Engineer: The target is the phosphocarrier protein HPr from Planococcus.

Target sequence: MAHKKFFITAEEGLHARPAAALVSEANRFESELSLEFKDTKVNMKSILGVMGLGIPTRSDITIHAEGPDEQEAIAGTSALLLEKGMIDADS

Starting minibinder: SNEFRRLEAELRALIRQAERLLRQLQRLAADSEEEKKIARGMKALVEAAKREFREVPPGDNEALRELIVFAKRAIGDLVSEIQAAKERKAQ

Co-folded model of the target and the binder:
């Protein structure tokens, strides 16, 4: 089991386009992936779940991974968030 | 320019498909508060896609490609929820 915390700095938060990219990245991995915001944890492979969290700018989130490729899943989703401007470098 | 128009047409078709599936889900969810909540979440996804589509600058193919991915994910979730609702009614 692995997890990592992030701070969302994007002005619009985790809106439709970056959310779709994150869900697509999550679906590349065999591990179960969950996204946590304010005590609510959802299946990160589901666009309904991710969008339902309503993550605004300046939010703390946690990605949880459990499975054979859990470290790769954390690394891949971290890189995706950085690429899409959701987090600042070195966060 | 032809690529942008092709992507617009594709996204428009996906949104229409999502709207048809949403209406089907809403009919199936008529007697369950949990399923009605899910249907409201799916409606919000479809509306988010439509709103962001309207805001795409002319020629921004990448924005359209990203929204196409979002719409396809929403359709996948709609199909899954419709199937789950059908199974519950069969019991």
């Amino acid at each position: 089991m692995a997890h990592k915390k992030f701070f969302i700095t994007a002005e619009e938060g985790l809106h439709a386009r970056p959310a779709a990219a994150l869900v697509s990245e999550a679906n590349r991995f065999e591990s179960e992936l969950s996204l946590e915001f304010k005590d609510t944890k959802v299946n990160m492979k589901s666009i309904l779940g991710v969008m339902g969290l309503g993550i605004p700018t300046r939010s703390d989130i946690t990605i949880h991974a459990e499975g054979p490729d859990e470290q790769e899943a954390i690394a891949g989703t971290s890189a995706l968030l950085l690429e899409k401007g959701m987090i600042d470098a070195d966060s | 320019s032809n690529e942008f128009r092709r992507l617009e047409a594709e996204l428009r078709a996906l949104i229409r498909q999502a709207e048809r599936l949403l209406r089907q889900l809403q009919r199936l969810a008529a007697d369950s508060e949990e399923e009605k909540k899910i249907a409201r979440g799916m409606k919000a996804l479809v509306e988010a896609a439509k709103r962001e589509f309207r805001e795409v600058p002319p020629g921004d193919n990448e924005a359209l490609r990203e929204l196409i991915v979002f719409a396809k994910r929403a359709i996948g979730d709609l199909v899954s929820e419709i199937q789950a609702a059908k199974e519950r009614k069969a019991q």

Analyst: Every structure and binding effect discussed here is predicted by computation, not measured.

Engineer: What do the binder mutations L45W and A74V do together?

Analyst: Leu45, on binder helix 2, rests against target Ile47, Leu48 and Met51, while Ala74, on helix 3, grazes Ile47. Predicted binding is greatly reduced, and no reliable complex emerges. Tryptophan may be too bulky for that hydrophobic patch, but the two effects cannot be separated.

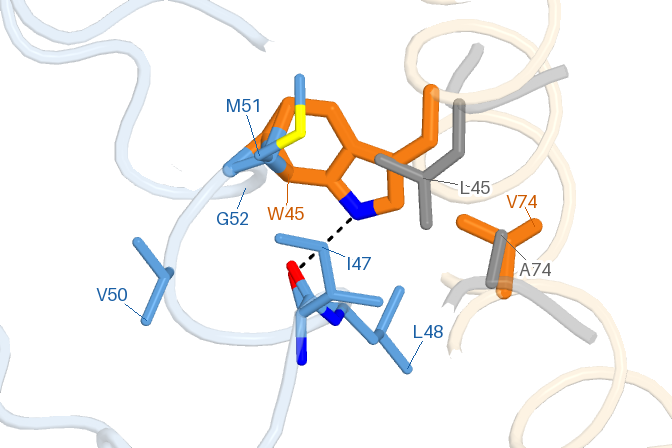
L45W and A74V by target Ile47, Leu48 and Met51, with old side chains gray, new ones orange and target residues blue. Dashes in these pictures mark polar contacts in a single prediction; the discussion ignores those that don't recur across predictions.

Engineer: From the start again, what about L45V with E52M?

Analyst: Leu45 covers that patch, and binder Glu52 salt-bridges to target Arg17, touches Ala16 and hydrogen-bonds to its backbone. Predicted binding is reduced, with no dependable pose. Valine has less reach and methionine has no charge, so either could be responsible.

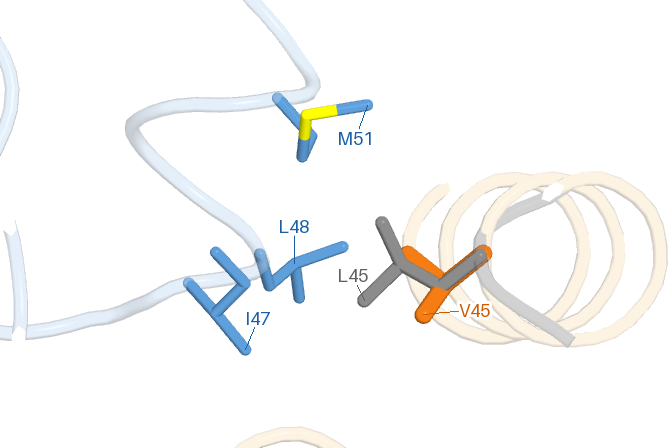
L45V, overlaid on the earlier pose, by target Ile47, Leu48 and Met51.

Engineer: And M42Y with A63W?

Analyst: Binder Met42 lies against target Leu48, and binder Ala63 just brushes target Arg17. This mutant shows greatly reduced predicted binding and cannot be placed reliably. Either aromatic ring might crowd the interface.

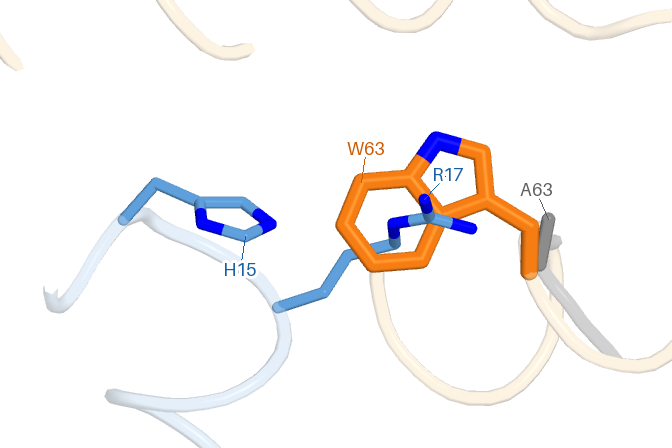
A63W, overlaid on the earlier pose, by target His15 and Arg17.

Engineer: How about G41L with F70S?

Analyst: Binder Gly41 skims target Leu48, while binder Phe70 sits among target Ala16, Ala20, Ile47 and Met51. Predicted binding is sharply reduced, and the pose is uncertain. A small, polar serine probably leaves that nonpolar surface uncovered, though G41L may contribute.

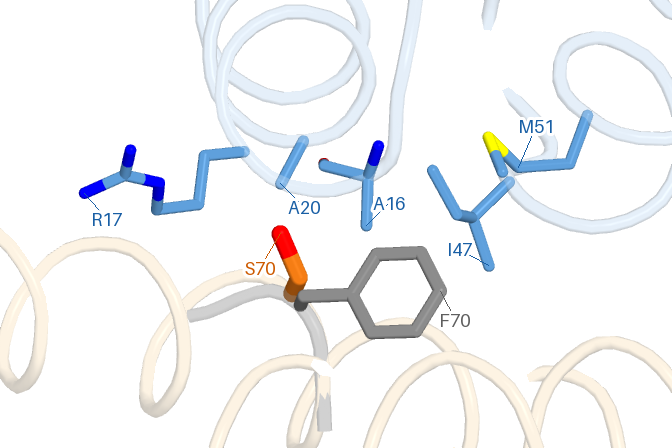
F70S, overlaid on the earlier pose, by target Ala16, Ala20, Ile47 and Met51.

Engineer: What does F70L do alone?

Analyst: It replaces the ring touching those same residues, and predicted binding is greatly reduced. No convincing complex forms. Since leucine is also nonpolar, the site seems to need phenylalanine's size or flat shape as well.

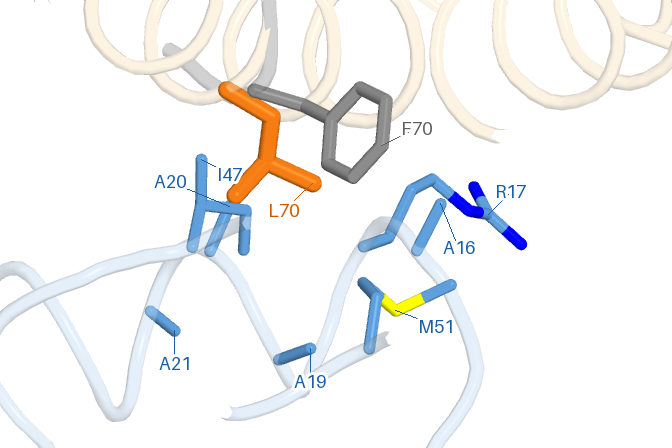
F70L, overlaid on the earlier pose, by target Ala16, Ala20, Ile47 and Met51.

Engineer: What about E52Q with D77V?

Analyst: Binder Glu52 pairs with target Arg17. Binder Asp77 hydrogen-bonds to target Ser46 and the backbone of Ile47 and Leu48. Predicted binding is much reduced, leaving no trustworthy pose. Glutamine loses the charge and valine's side chain cannot accept hydrogen bonds, so either loss could matter.

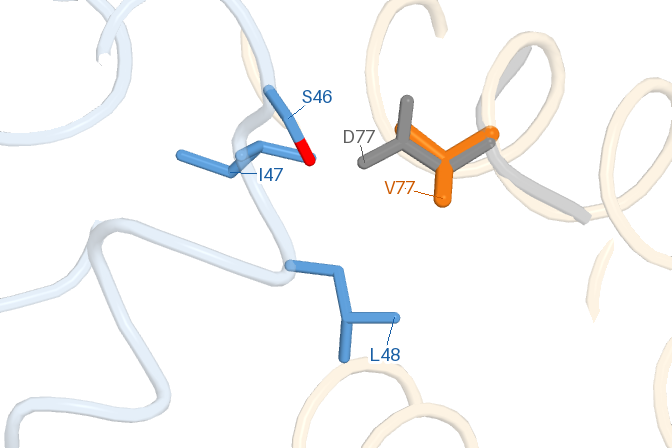
D77V, overlaid on the earlier pose, by target Ser46, Ile47 and Leu48.

Engineer: And F70D with D77A?

Analyst: Binder Phe70 covers nonpolar surface, and Asp77 bonds to the stretch beginning at target Ser46. The pair greatly reduces predicted binding, and the complex is unresolved. Burying a charge at position 70 is probably costly, while alanine cannot replace aspartate's hydrogen bonds.

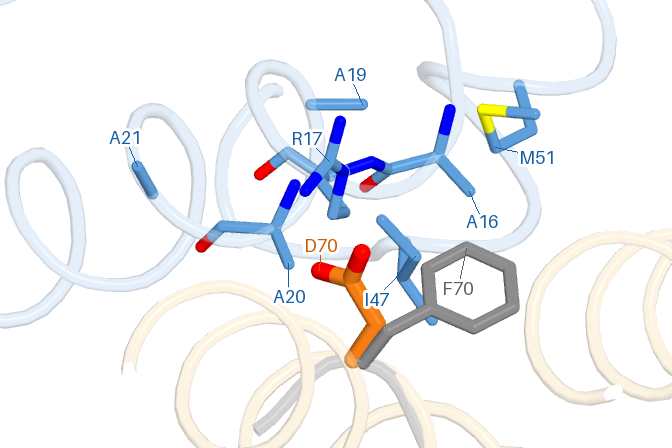
F70D, overlaid on the earlier pose, by target Ala16, Ala20, Ile47 and Met51.

Engineer: How does L45K with E66I fare?

Analyst: Binder Leu45 meets the hydrophobic patch, and binder Glu66 forms salt bridges with target Arg17 and Lys84. Predicted binding is reduced, without a reliable pose. Plausibly both mutations are mismatches, one bringing charge to a nonpolar surface and the other removing it beside positive residues.

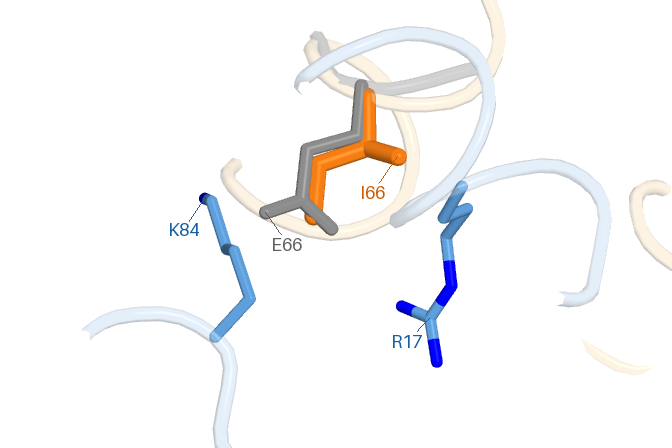
E66I, overlaid on the earlier pose, by target Arg17 and Lys84.

Engineer: What about L45P with G76A?

Analyst: Binder Leu45 touches target Ile47, Leu48 and Met51, whereas binder Gly76 has no consistent partner. Predicted binding is greatly reduced, and the binder's placement is unclear. Proline lacks the backbone hydrogen a helix needs and may distort helix 2, although its effect is not isolated.

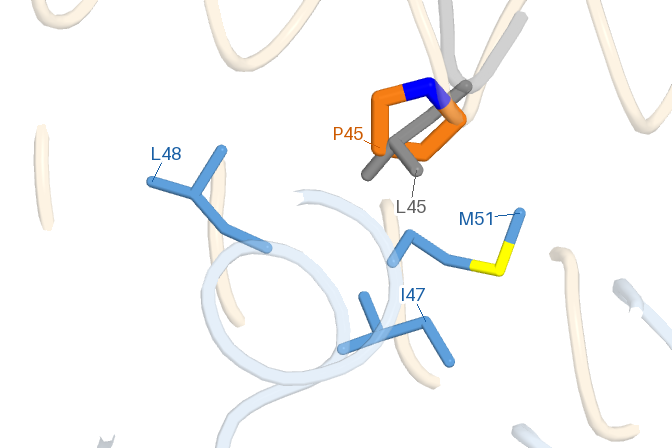
L45P by target Ile47, Leu48 and Met51.

Engineer: And A63M by itself?

Analyst: Binder Ala63 makes only glancing contact with target Arg17. Predicted binding is greatly reduced, with no credible pose. That light contact does not explain the result, but a shortage of room would fit both this mutant and the one containing A63W.

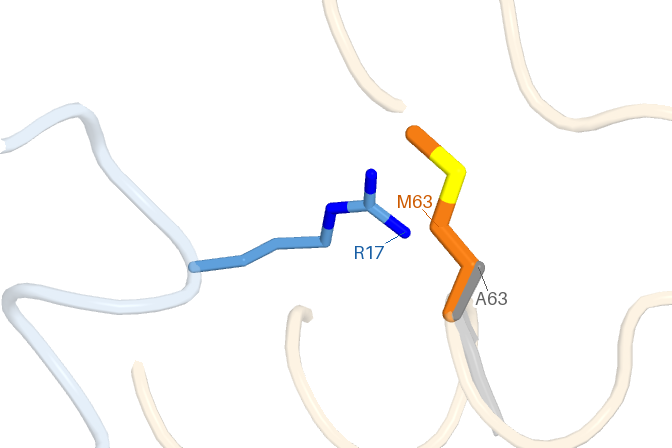
A63M, overlaid on the earlier pose, by target Arg17.

Engineer: What happens with A74I and E81F?

Analyst: Binder Ala74 grazes target Ile47, and binder Glu81, further along helix 3, has no lasting target contact. Predicted binding is greatly improved, so this mutant replaces the start as the running best. Ile74 still only grazes Ile47, but Phe81 now lies against target Leu48. Elsewhere, binder Arg73 gains contact with target Ala20, and binder Phe70 loses target Met51. Covering Leu48 with a ring is a likely benefit, though neither mutation is tested alone.

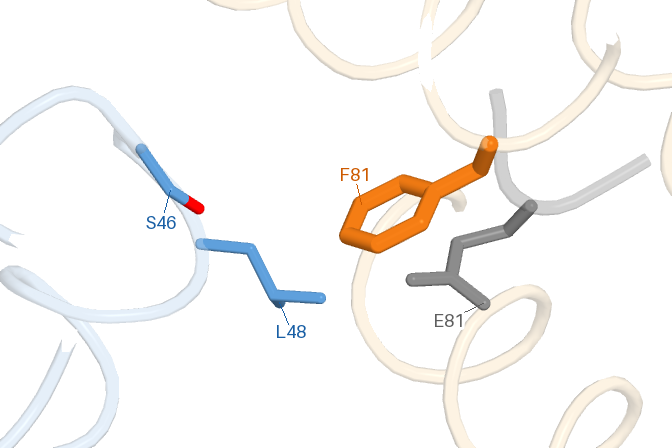
E81F by target Ser46 and Leu48.

Engineer: Carrying both forward, what does L45T do?

Analyst: Binder Leu45 still rests on target Ile47, Leu48 and Met51. Against the running best, predicted binding is reduced. Thr45 only brushes Leu48 and Met51, while binder Phe70 regains Met51 and binder Arg73 loses target Ala20. Threonine appears too short and polar to cover the patch.

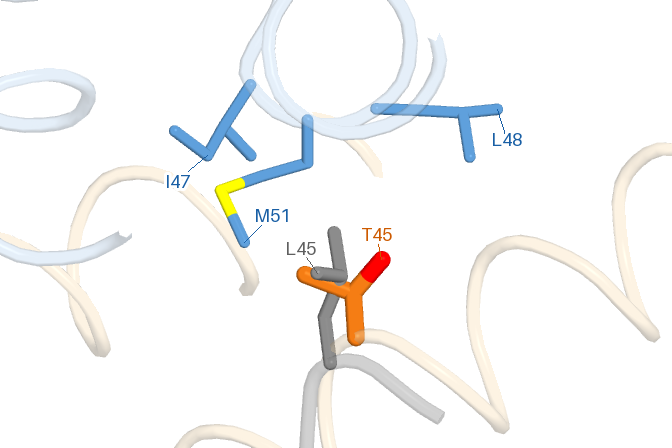
L45T by target Ile47, Leu48 and Met51.

Engineer: How about L67E with F70M?

Analyst: Binder Leu67 leans on target Arg17, and binder Phe70 on target Ala16, Ala20 and Ile47. The result is greatly reduced predicted binding and no settled pose. A flexible methionine may replace the ring poorly, in line with F70L, but the added charge could also hurt.

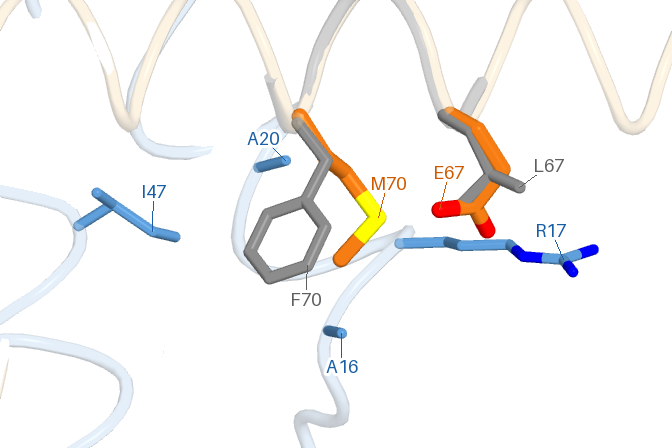
F70M and L67E, overlaid on the earlier pose, by target Ala16, Arg17, Ala20 and Ile47.

Engineer: And F70Y?

Analyst: This adds a hydroxyl to the ring touching target Ala16, Ala20 and Ile47. Predicted binding is sharply reduced, and no reliable complex appears. The site probably lacks the room or the hydrogen-bond partner that the hydroxyl needs.

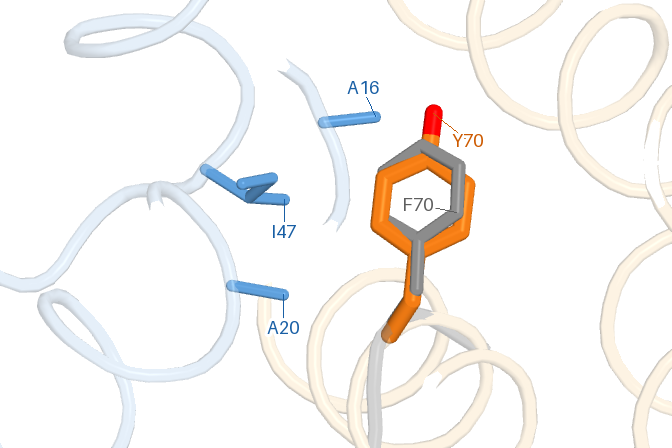
F70Y, overlaid on the earlier pose, by target Ala16, Ala20 and Ile47.

Engineer: What about M42F with E52W?

Analyst: Binder Met42 touches target Leu48, and binder Glu52 salt-bridges to target Arg17. Predicted binding is greatly reduced. Phe42 keeps the Leu48 contact, and Trp52 lies against target Ala16 and Arg17 without the salt bridge. The packing may not repay the lost charge pair, although M42F could share the blame.

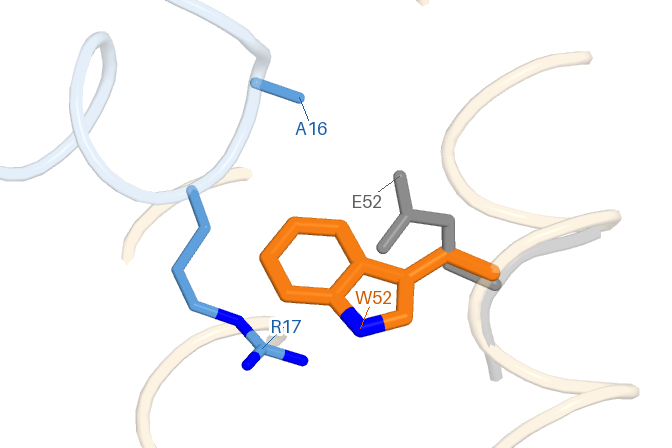
E52W by target Ala16 and Arg17.

Engineer: And G41M with I74F?

Analyst: Binder Gly41 and Ile74 lightly touch target Leu48 and Ile47, respectively. Predicted binding is much reduced, with the pose in doubt. Either larger side chain could cause crowding. Both mutants that enlarge Gly41 fare badly, but each carries another mutation.

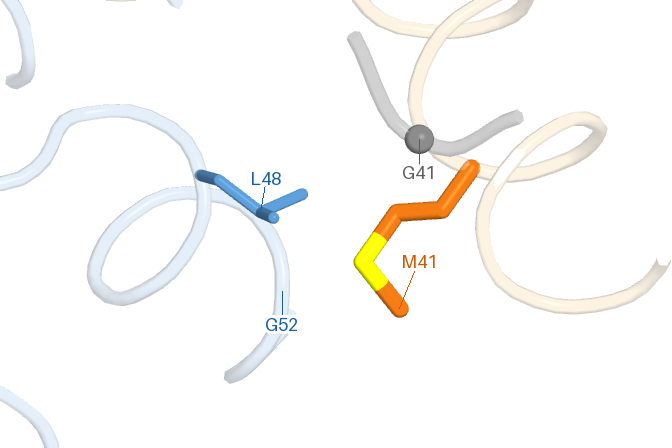
G41M by target Leu48 and Gly52.

Engineer: What does R73A do?

Analyst: Binder Arg73, on helix 3, stretches across target Ala20, Val23, Ser24 and Ile47. Predicted binding is improved, making this the running best. Ala73 keeps only the Ile47 contact, so contacts alone do not explain the gain. Alanine may favor the helix or spare the cost of confining a long, charged side chain.

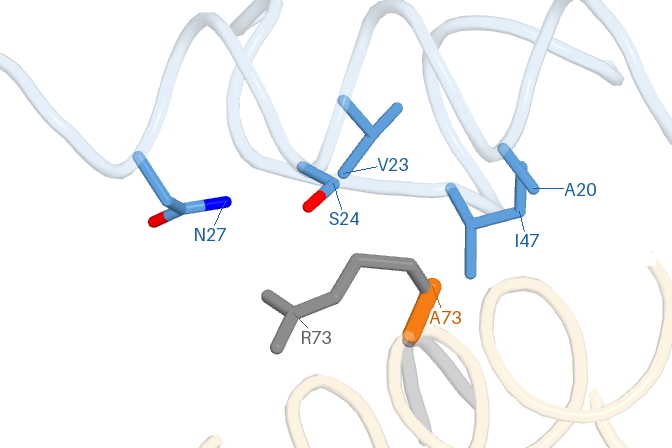
R73A by target Ala20, Val23, Ser24 and Ile47.

Engineer: Which design is best overall?

Analyst: The one carrying R73A, A74I and E81F. Its predicted binding is greatly improved over the start, and its interface is modelled with confidence.

Its sequence: SNEFRRLEAELRALIRQAERLLRQLQRLAADSEEEKKIARGMKALVEAAKREFREVPPGDNEALRELIVFAKAIIGDLVSFIQAAKERKAQ

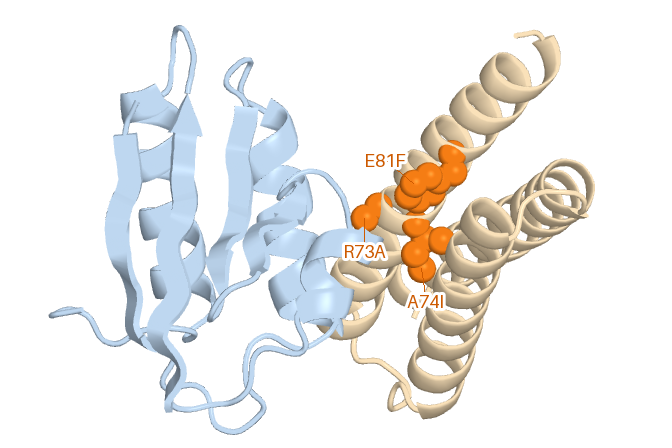
The final complex, with the target pale blue, the binder pale orange and side chains that differ from the start as orange spheres.

Engineer: So what does this target want from a binder?

Analyst: The predictions favor a closely fitted nonpolar core. The clearest requirement is binder Phe70 against target Ala16, Ala20 and Ile47, where even leucine and tyrosine are poor substitutes. Binder Leu45 covers target Ile47, Leu48 and Met51, with binder Met42 and Phe81 also on Leu48. The evidence for Phe81 is shared with Ile74.

Around that core, the favored design keeps binder Glu52 and Glu66 paired with target Arg17, and binder Leu67 packed against it. Binder Asp77 hydrogen-bonds to target Ser46 and the neighboring backbone. These positions change only in double mutants, so their individual importance is less certain.

The predictions also favor small alanines at binder positions 63 and 73. They argue against replacing Phe70 or putting a short, polar residue at 45 and, more tentatively, against adding bulk at 41 or removing the acidic groups at 52, 66 and 77.